# Minibinder variants against maleylacetoacetate isomerase

The target is the GST C-terminal domain of rat maleylacetoacetate isomerase.

Target sequence: DPQKRAIVRMISDLIASGIQPLQNLSVLKQVGQENQMPWAQKAITSGFNALEKILQSTAGKYCVGDEVSMADVCLAPQVANAERFKVDLSPYPTISHINKALLALEAFQVSHPCRQPDTPA

Starting binder sequence: SIRRLRRKYRSESSVAILFAIEAFRLFKRAGMVSPEFDREARRVISMFIRNALPPGEQEDAFRALRSI

This is the structural model for those sequences.
Amino acid sequence: DPQKRAIVRMISDLIASGIQPLQNLSVLKQVGQENQMPWAQKAITSGFNALEKILQSTAGKYCVGDEVSMADVCLAPQVANAERFKVDLSPYPTISHINKALLALEAFQVSHPCRQPDTPA
Amino acid sequence: SIRRLRRKYRSESSVAILFAIEAFRLFKRAGMVSPEFDREARRVISMFIRNALPPGEQEDAFRALRSI
Repeated sequence: DPQKRAIVRMISDLIASGIQPLQNLSVLKQVGQENQMPWAQKAITSGFNALEKILQSTAGKYCVGDEVSMADVCLAPQVANAERFKVDLSPYPTISHINKALLALEAFQVSHPCRQPDTPA
Repeated sequence: SIRRLRRKYRSESSVAILFAIEAFRLFKRAGMVSPEFDREARRVISMFIRNALPPGEQEDAFRALRSI
């Protein structure tokens, strides 16, 4: 389905392009720490504001309908990153719903950095 | 020891990229990735690696991607 492929690619690129400001902040974190958290939070919330609106029209169970796509492979790591920067996700119910559904899948659950089945608390 | 190695790979950017690479690997092993999806995943993850990782971490991430 060409239209679905184009939508998936658009969402994937939006997420990947929104990560570039995080790369710059990660480098700055290694060299100067005081403003990194607020800057990262602003970058993520700006991206999530746009992404939430798009997903309201594209999402089913996942980012685009009910089939896992490259958009989902991009989304789950970005949500994990947002959580590590302490971004409030309450404004983003569509993103949160999709992420919850993705983390129920074995591939995402096993790959998630904070979910280690054999790691002590 | 092992916690220090995991902390090295758990820098904010490295962890997200490793998450994407492992999810892609598992989907490909499960037969859920078409050739077109495969090409796009490699393009997007490569861009992710170059943009998000310090140069010293990029080679390990690219090696992990190539192994898929």

Every structure and every effect on binding described here is a computational prediction, not a measurement.

## 1. Phe19→Met

With the starting binder as the reference, predicted affinity decreases following Phe19→Met. In the binder's second helix, Phe19 lies against target Ala76, Pro77, Ala80, Phe108, Ser111, His112 and Pro113. With methionine, the binder cannot be placed reliably, suggesting that a slim, flexible chain cannot replace a broad ring on this largely nonpolar surface. Phe19 stays.

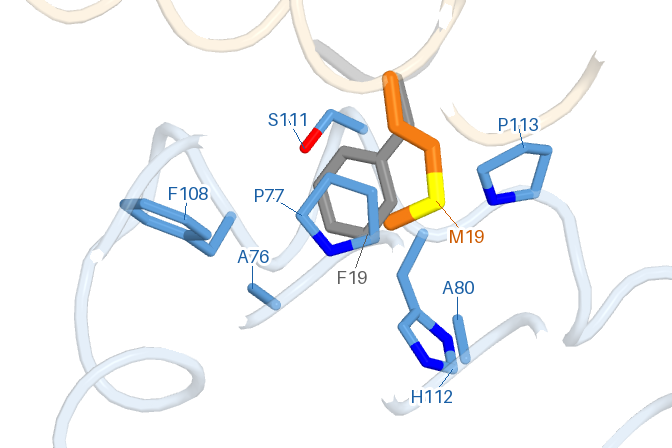
Phe19→Met, with the old side chain gray, the new one orange, and target residues including Pro77, Phe108 and Pro113 blue. Throughout, dashed lines are the polar contacts of just the one model drawn; the text goes by what most predictions agree on, which may be fewer bonds.

## 2. Ala52→Thr

The Ala52→Thr design is expected to come out level with the reference. Ala52, in binder helix 3, has no consistent partner, whereas threonine reaches target Gln20 and Asn24. Other contacts appear, including a hydrogen bond from binder Ser13 to the backbone of target Gln23, but bring no clear benefit. The mutation is not kept.

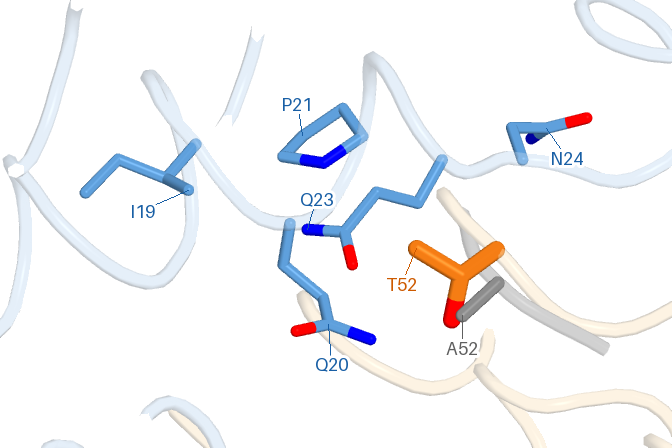
Ala52→Thr beside target Gln20, Pro21, Gln23 and Asn24.

## 3. Phe19→Arg

After Phe19→Arg, the computed affinity is lower. The ring that rests among target Pro77, Phe108 and Pro113 is gone, and the binding arrangement becomes uncertain. Arginine, like methionine, lacks the phenyl shape, and burying its charge probably adds a further cost. The reference is unchanged.

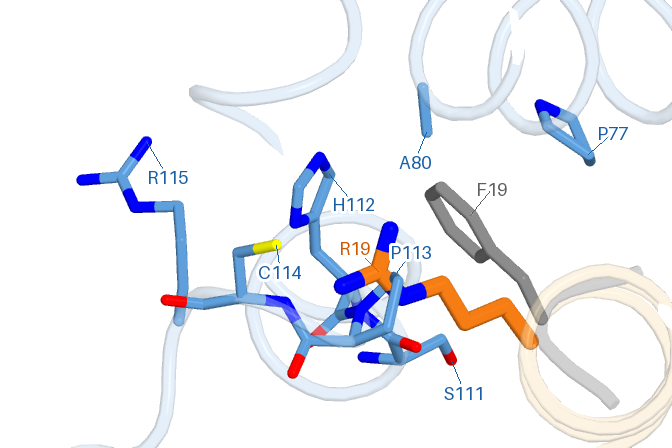
Phe19→Arg laid onto the reference pose, near target Pro77, Ala80, His112, Pro113 and Arg115.

## 4. Phe37→Gly

Phe37→Gly is predicted to be unfavorable for binding. Phe37 extends from binder helix 3 onto target Ser69 and Met70, and the glycine design yields no dependable complex. Glycine removes the whole side chain and tends to loosen helices, either of which could contribute. Phe37 is retained.

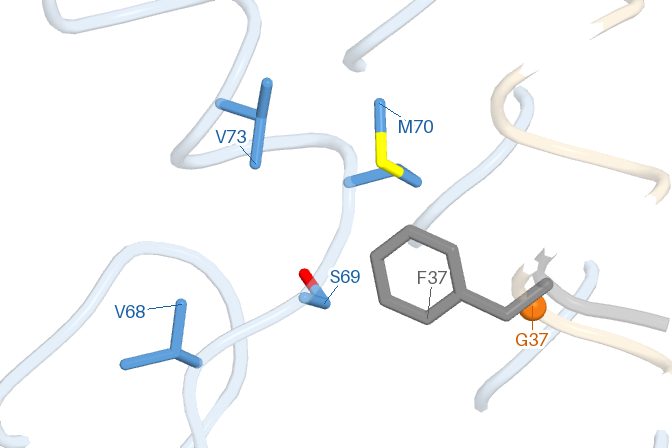
Phe37→Gly facing target Val68, Ser69, Met70 and Val73.

## 5. Phe27→Tyr and Glu40→Asn

Modelled affinity decreases when Phe27→Tyr and Glu40→Asn are made together. In the reference, Phe27 of helix 2 touches target Val68, Ala107 and Phe108, while Glu40 of helix 3 forms a salt bridge with target Arg9. The double mutant has no trustworthy placement. A hydroxyl in a greasy patch, the missing charge, or both may be responsible. Neither mutation is kept.

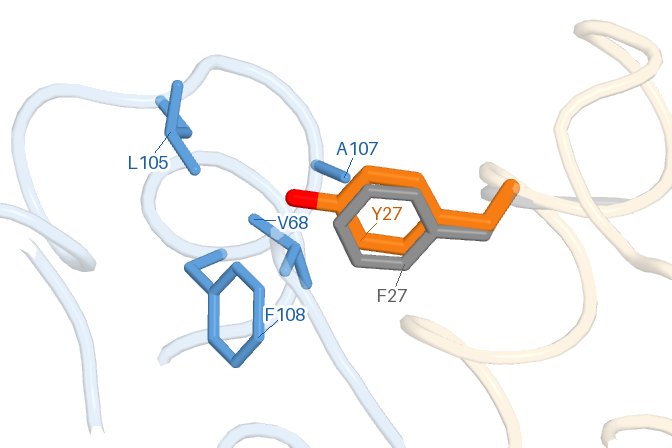
Phe27→Tyr overlaid on the reference pose, with target Val68, Leu105, Ala107 and Phe108.

## 6. Glu22→Asn

Glu22→Asn should, by prediction, finish about even with the reference. Glu22 in binder helix 2 leans on target Ser111, and asparagine meets the same residue through a backbone hydrogen bond. Binder Val44 and Met47 also pick up target Ser12 and Asp13, respectively. The negative charge seems dispensable beside this neutral partner. The starting binder remains the reference.

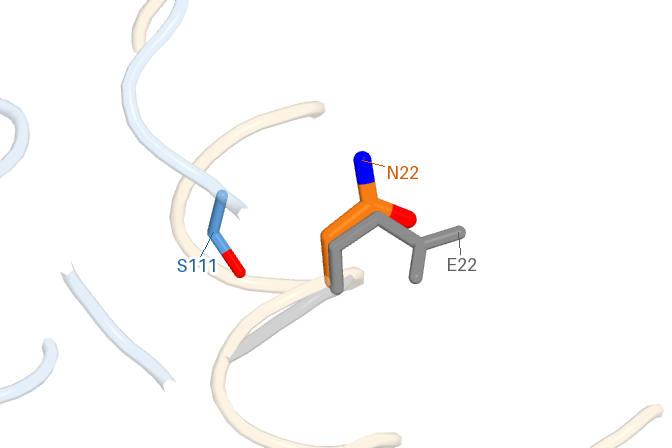
Glu22→Asn next to target Ser111.

## 7. Glu12→Pro

After Glu12→Pro, the predicted affinity is much higher. Glu12, at the start of binder helix 2, contacts target Arg84 and Phe85 and pairs with the arginine's charge. Proline gives up that salt bridge but keeps both neighbors, adding contact with target Leu28 and a backbone hydrogen bond with target Asn81. Binder Ser13 gains a hydrogen bond to target Gln20, and binder Phe37 and Val44 reach target Val73 and Ser12, respectively.

Proline is well suited to a helix's first turn, so it may steady the backbone while offering a compact nonpolar ring. This design becomes the reference.

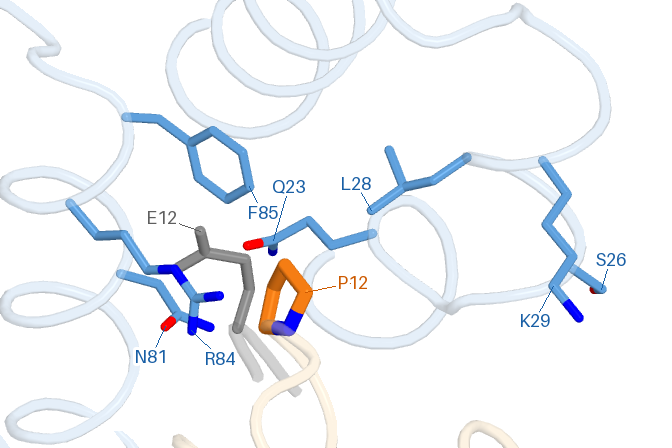
Glu12→Pro among target Leu28, Asn81, Arg84 and Phe85.

## 8. Ala20→Ile

Ala20→Ile is computed to be strongly unfavorable for binding. Ala20 in binder helix 2 only grazes target Val73 and Pro77. Isoleucine presses on both, but binder Phe19 loses target Ala80, binder Ala23 loses target Phe108, and binder Phe37 loses target Val73. The branched side chain appears to prop the surfaces apart. Ala20 stays.

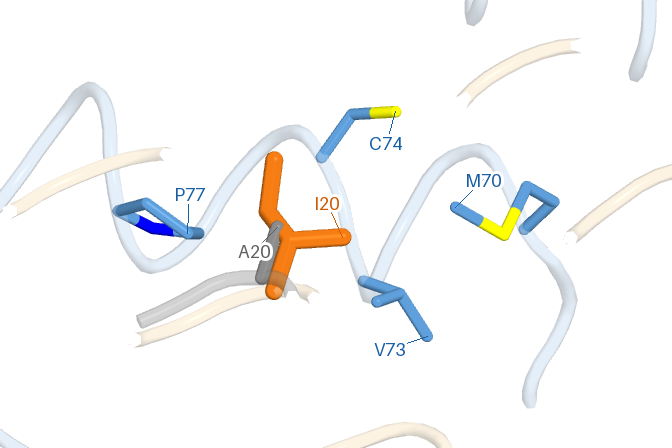
Ala20→Ile opposite target Met70, Val73, Cys74 and Pro77.

## 9. Phe37→Asn

Expected affinity falls relative to the reference following Phe37→Asn. The binder's ring covers target Ser69, Met70 and Val73, whereas asparagine finds no lasting contact. Binder Phe19 and Ala23 also slip from target Ala80 and Phe108, respectively. Together with the glycine result, this suggests a need for nonpolar bulk here. The mutation is dropped.

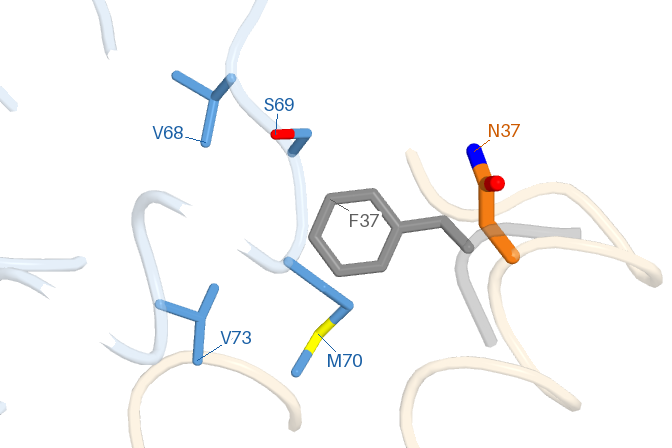
Phe37→Asn with target Val68, Ser69, Met70 and Val73.

## 10. Ala20→Tyr

The Ala20→Tyr design is predicted to come out far behind the reference. Where the binder's alanine just brushes target Val73 and Pro77, tyrosine leaves no convincing bound arrangement. An aliphatic and an aromatic replacement now fare similarly, which points to a shortage of space. The reference stands.

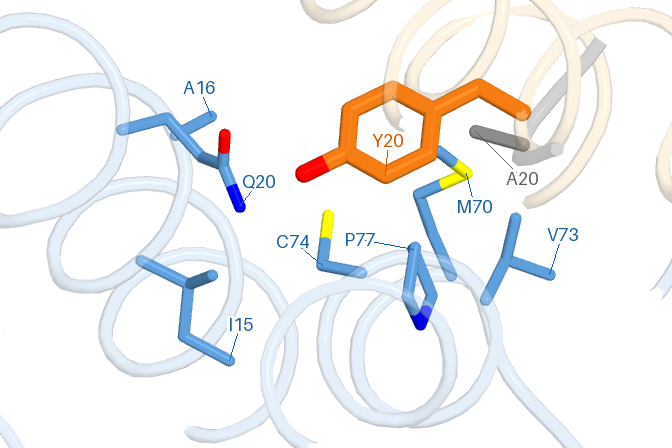
Ala20→Tyr near target Gln20, Met70, Val73, Cys74 and Pro77.

## 11. Phe48→Met

After Phe48→Met, the modelled affinity is higher. Phe48 in binder helix 3 contacts target Ile15, Ala16, Gln20 and Cys74, and of these methionine keeps only Ala16. The contacts therefore do not explain the gain, although a flexible chain might fit with less strain than a rigid ring. Met48 joins Pro12 in the new reference.

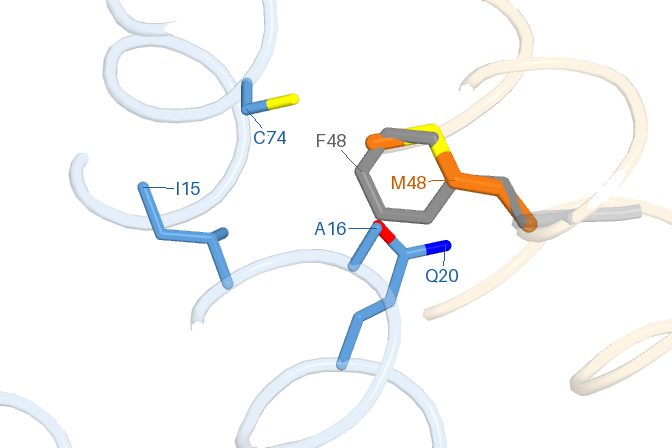
Phe48→Met beside target Ile15, Ala16, Gln20 and Cys74.

## 12. Ala16→Gln

Ala16→Gln in binder helix 2 is predicted to favor binding. Alanine scarcely reaches target Gln20, Pro77, Gln78 and Asn81. Glutamine settles against them and hydrogen-bonds to target Gln23, Gln78 and Asn81. Its amide can both donate and accept, which plausibly suits this polar cluster and outweighs a lost backbone hydrogen bond between binder Ala23 and target Ser111. Gln16 is carried forward.

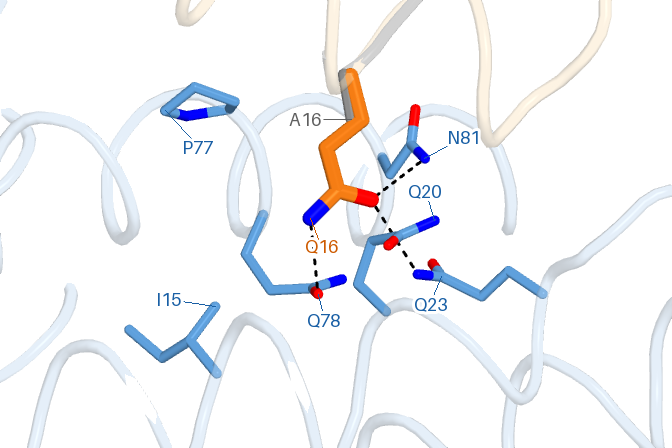
Binder Ala16→Gln among target Gln20, Gln23, Pro77, Gln78 and Asn81.

## 13. Arg42→His and Ala52→Gly

Computed affinity increases following Arg42→His and Ala52→Gly, both in binder helix 3. Position 42 has no persistent target contact with either side chain, and position 52 only skims target Gln20 and Asn24 before and after. Farther away, binder Phe27 gains target Val73. The local contacts offer no explanation, and neither mutation can be credited alone. Both enter the reference.

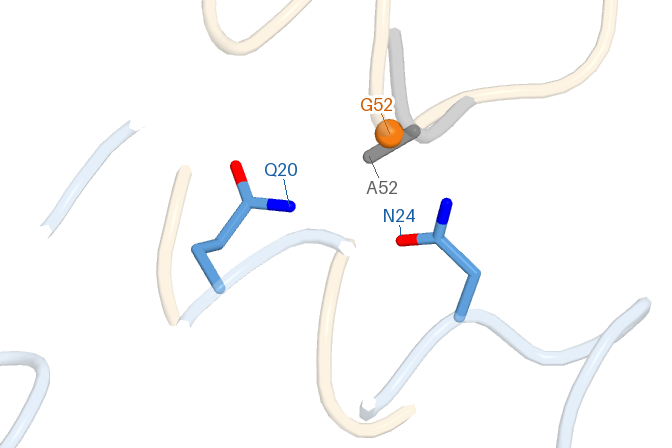
Ala52→Gly near target Gln20 and Asn24.

## 14. Val44→Thr

Val44→Thr is expected to land level with the reference. Val44 in binder helix 3 touches target Ser12 and Met70. Threonine retains only Met70, and binder Glu40 loses its own contact with that methionine. The similar branched shape may be why the hydroxyl is tolerated. Val44 remains.

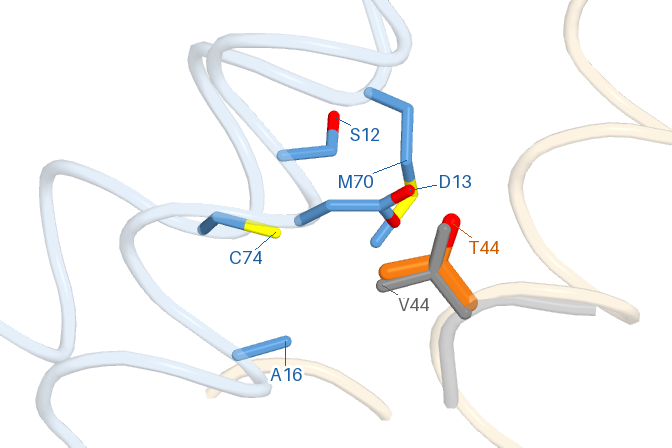
Val44→Thr facing target Ser12, Asp13, Ala16, Met70 and Cys74.

## 15. Met48→Gln

After Met48→Gln, the predicted affinity is about the same. Glutamine preserves methionine's contact with target Ala16 and adds packing and a hydrogen bond with target Gln20. That bond may merely repay the cost of stripping water from the amide. Either flexible, unbranched chain seems acceptable, and the reference keeps Met48.

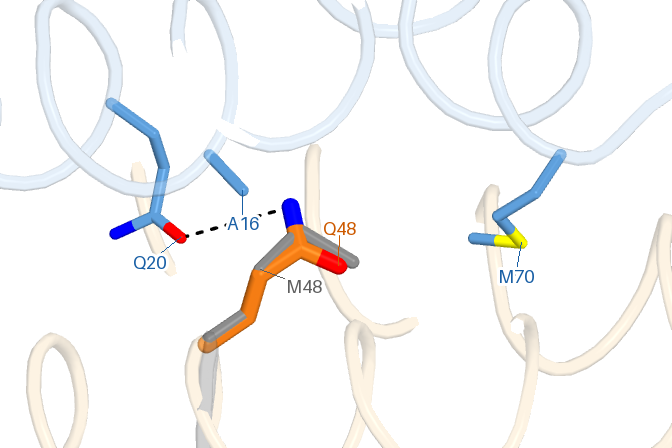
Met48→Gln with target Ala16, Gln20 and Met70.

## 16. Ala41→Gly

Ala41→Gly is modelled as unfavorable for binding. Either residue in binder helix 3 makes only glancing contact with target Met70. Elsewhere, binder Pro12 loses target Leu28 and its backbone hydrogen bond with target Asn81, while binder Ser13 trades a hydrogen bond to target Asn24 for one to the Gln23 backbone. Binder Phe24 and Asn51 gain target Met70 and Pro21, respectively, without making up the difference. Glycine may loosen the helix and let the binder shift. Ala41 stays.

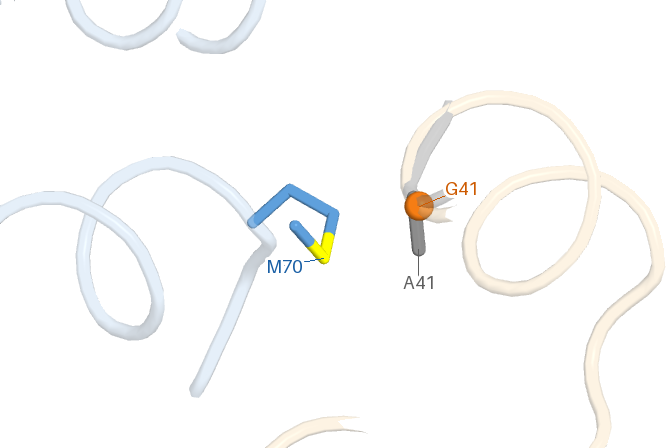
Ala41→Gly next to target Met70.

## 17. Ser11→Met

Predicted affinity decreases following Ser11→Met, in the binder loop before helix 2. Both side chains touch target Leu25. Binder Asn51 gains target Pro21, but binder Pro12 again loses target Leu28 and its hydrogen bond with target Asn81, and binder Ser13 loses its bond to target Asn24. The longer chain probably displaces the start of the helix. The mutation is not kept.

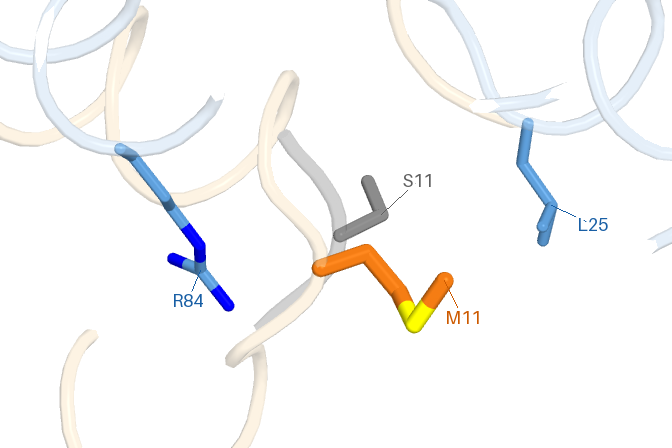
Ser11→Met beside target Leu25 and Arg84.

## The resulting binder

Design 13 is the best overall, combining Glu12→Pro, Ala16→Gln, Arg42→His, Phe48→Met and Ala52→Gly. Its predicted binding is far better than that of the starting binder, and its interface is modelled with confidence.

Final sequence: SIRRLRRKYRSPSSVQILFAIEAFRLFKRAGMVSPEFDREAHRVISMMIRNGLPPGEQEDAFRALRSI

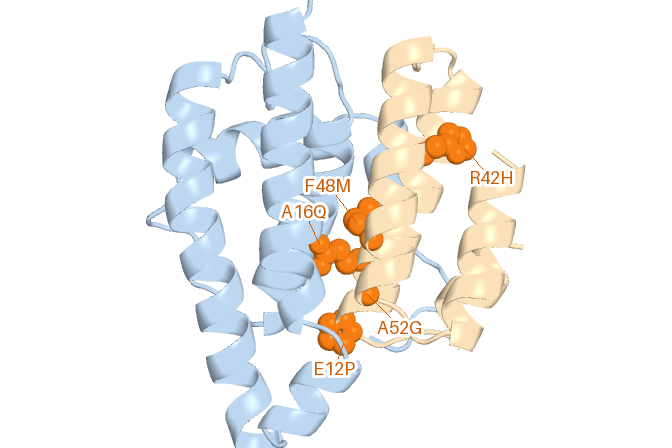
The final complex, with the target pale blue, the binder pale orange, and side chains that differ from the start as orange spheres.

## What this target wants from a binder

The predictions favor large nonpolar rings at two binder positions: Phe19 against target Pro77, Phe108 and Pro113, and Phe37 against target Met70 and Val73. Binder Phe27 extends this packing and binder Glu40 pairs with target Arg9, though their separate importance is unresolved.

Early in binder helix 2, they favor proline at position 12, against target Leu28, Arg84 and Phe85, and glutamine at position 16, bonding to target Gln23, Gln78 and Asn81. Binder position 20 does best as a small alanine, and position 48 as a flexible methionine or glutamine. His42 and Gly52 are supported only as a pair, while Asn22 and Thr44 are tolerated.

The predictions argue against bulk at binder position 20, methionine at 11, glycine at 41, and removing the ring at 19 or 37. They favor a side chain that adds contact only when its neighbors can stay seated on the target.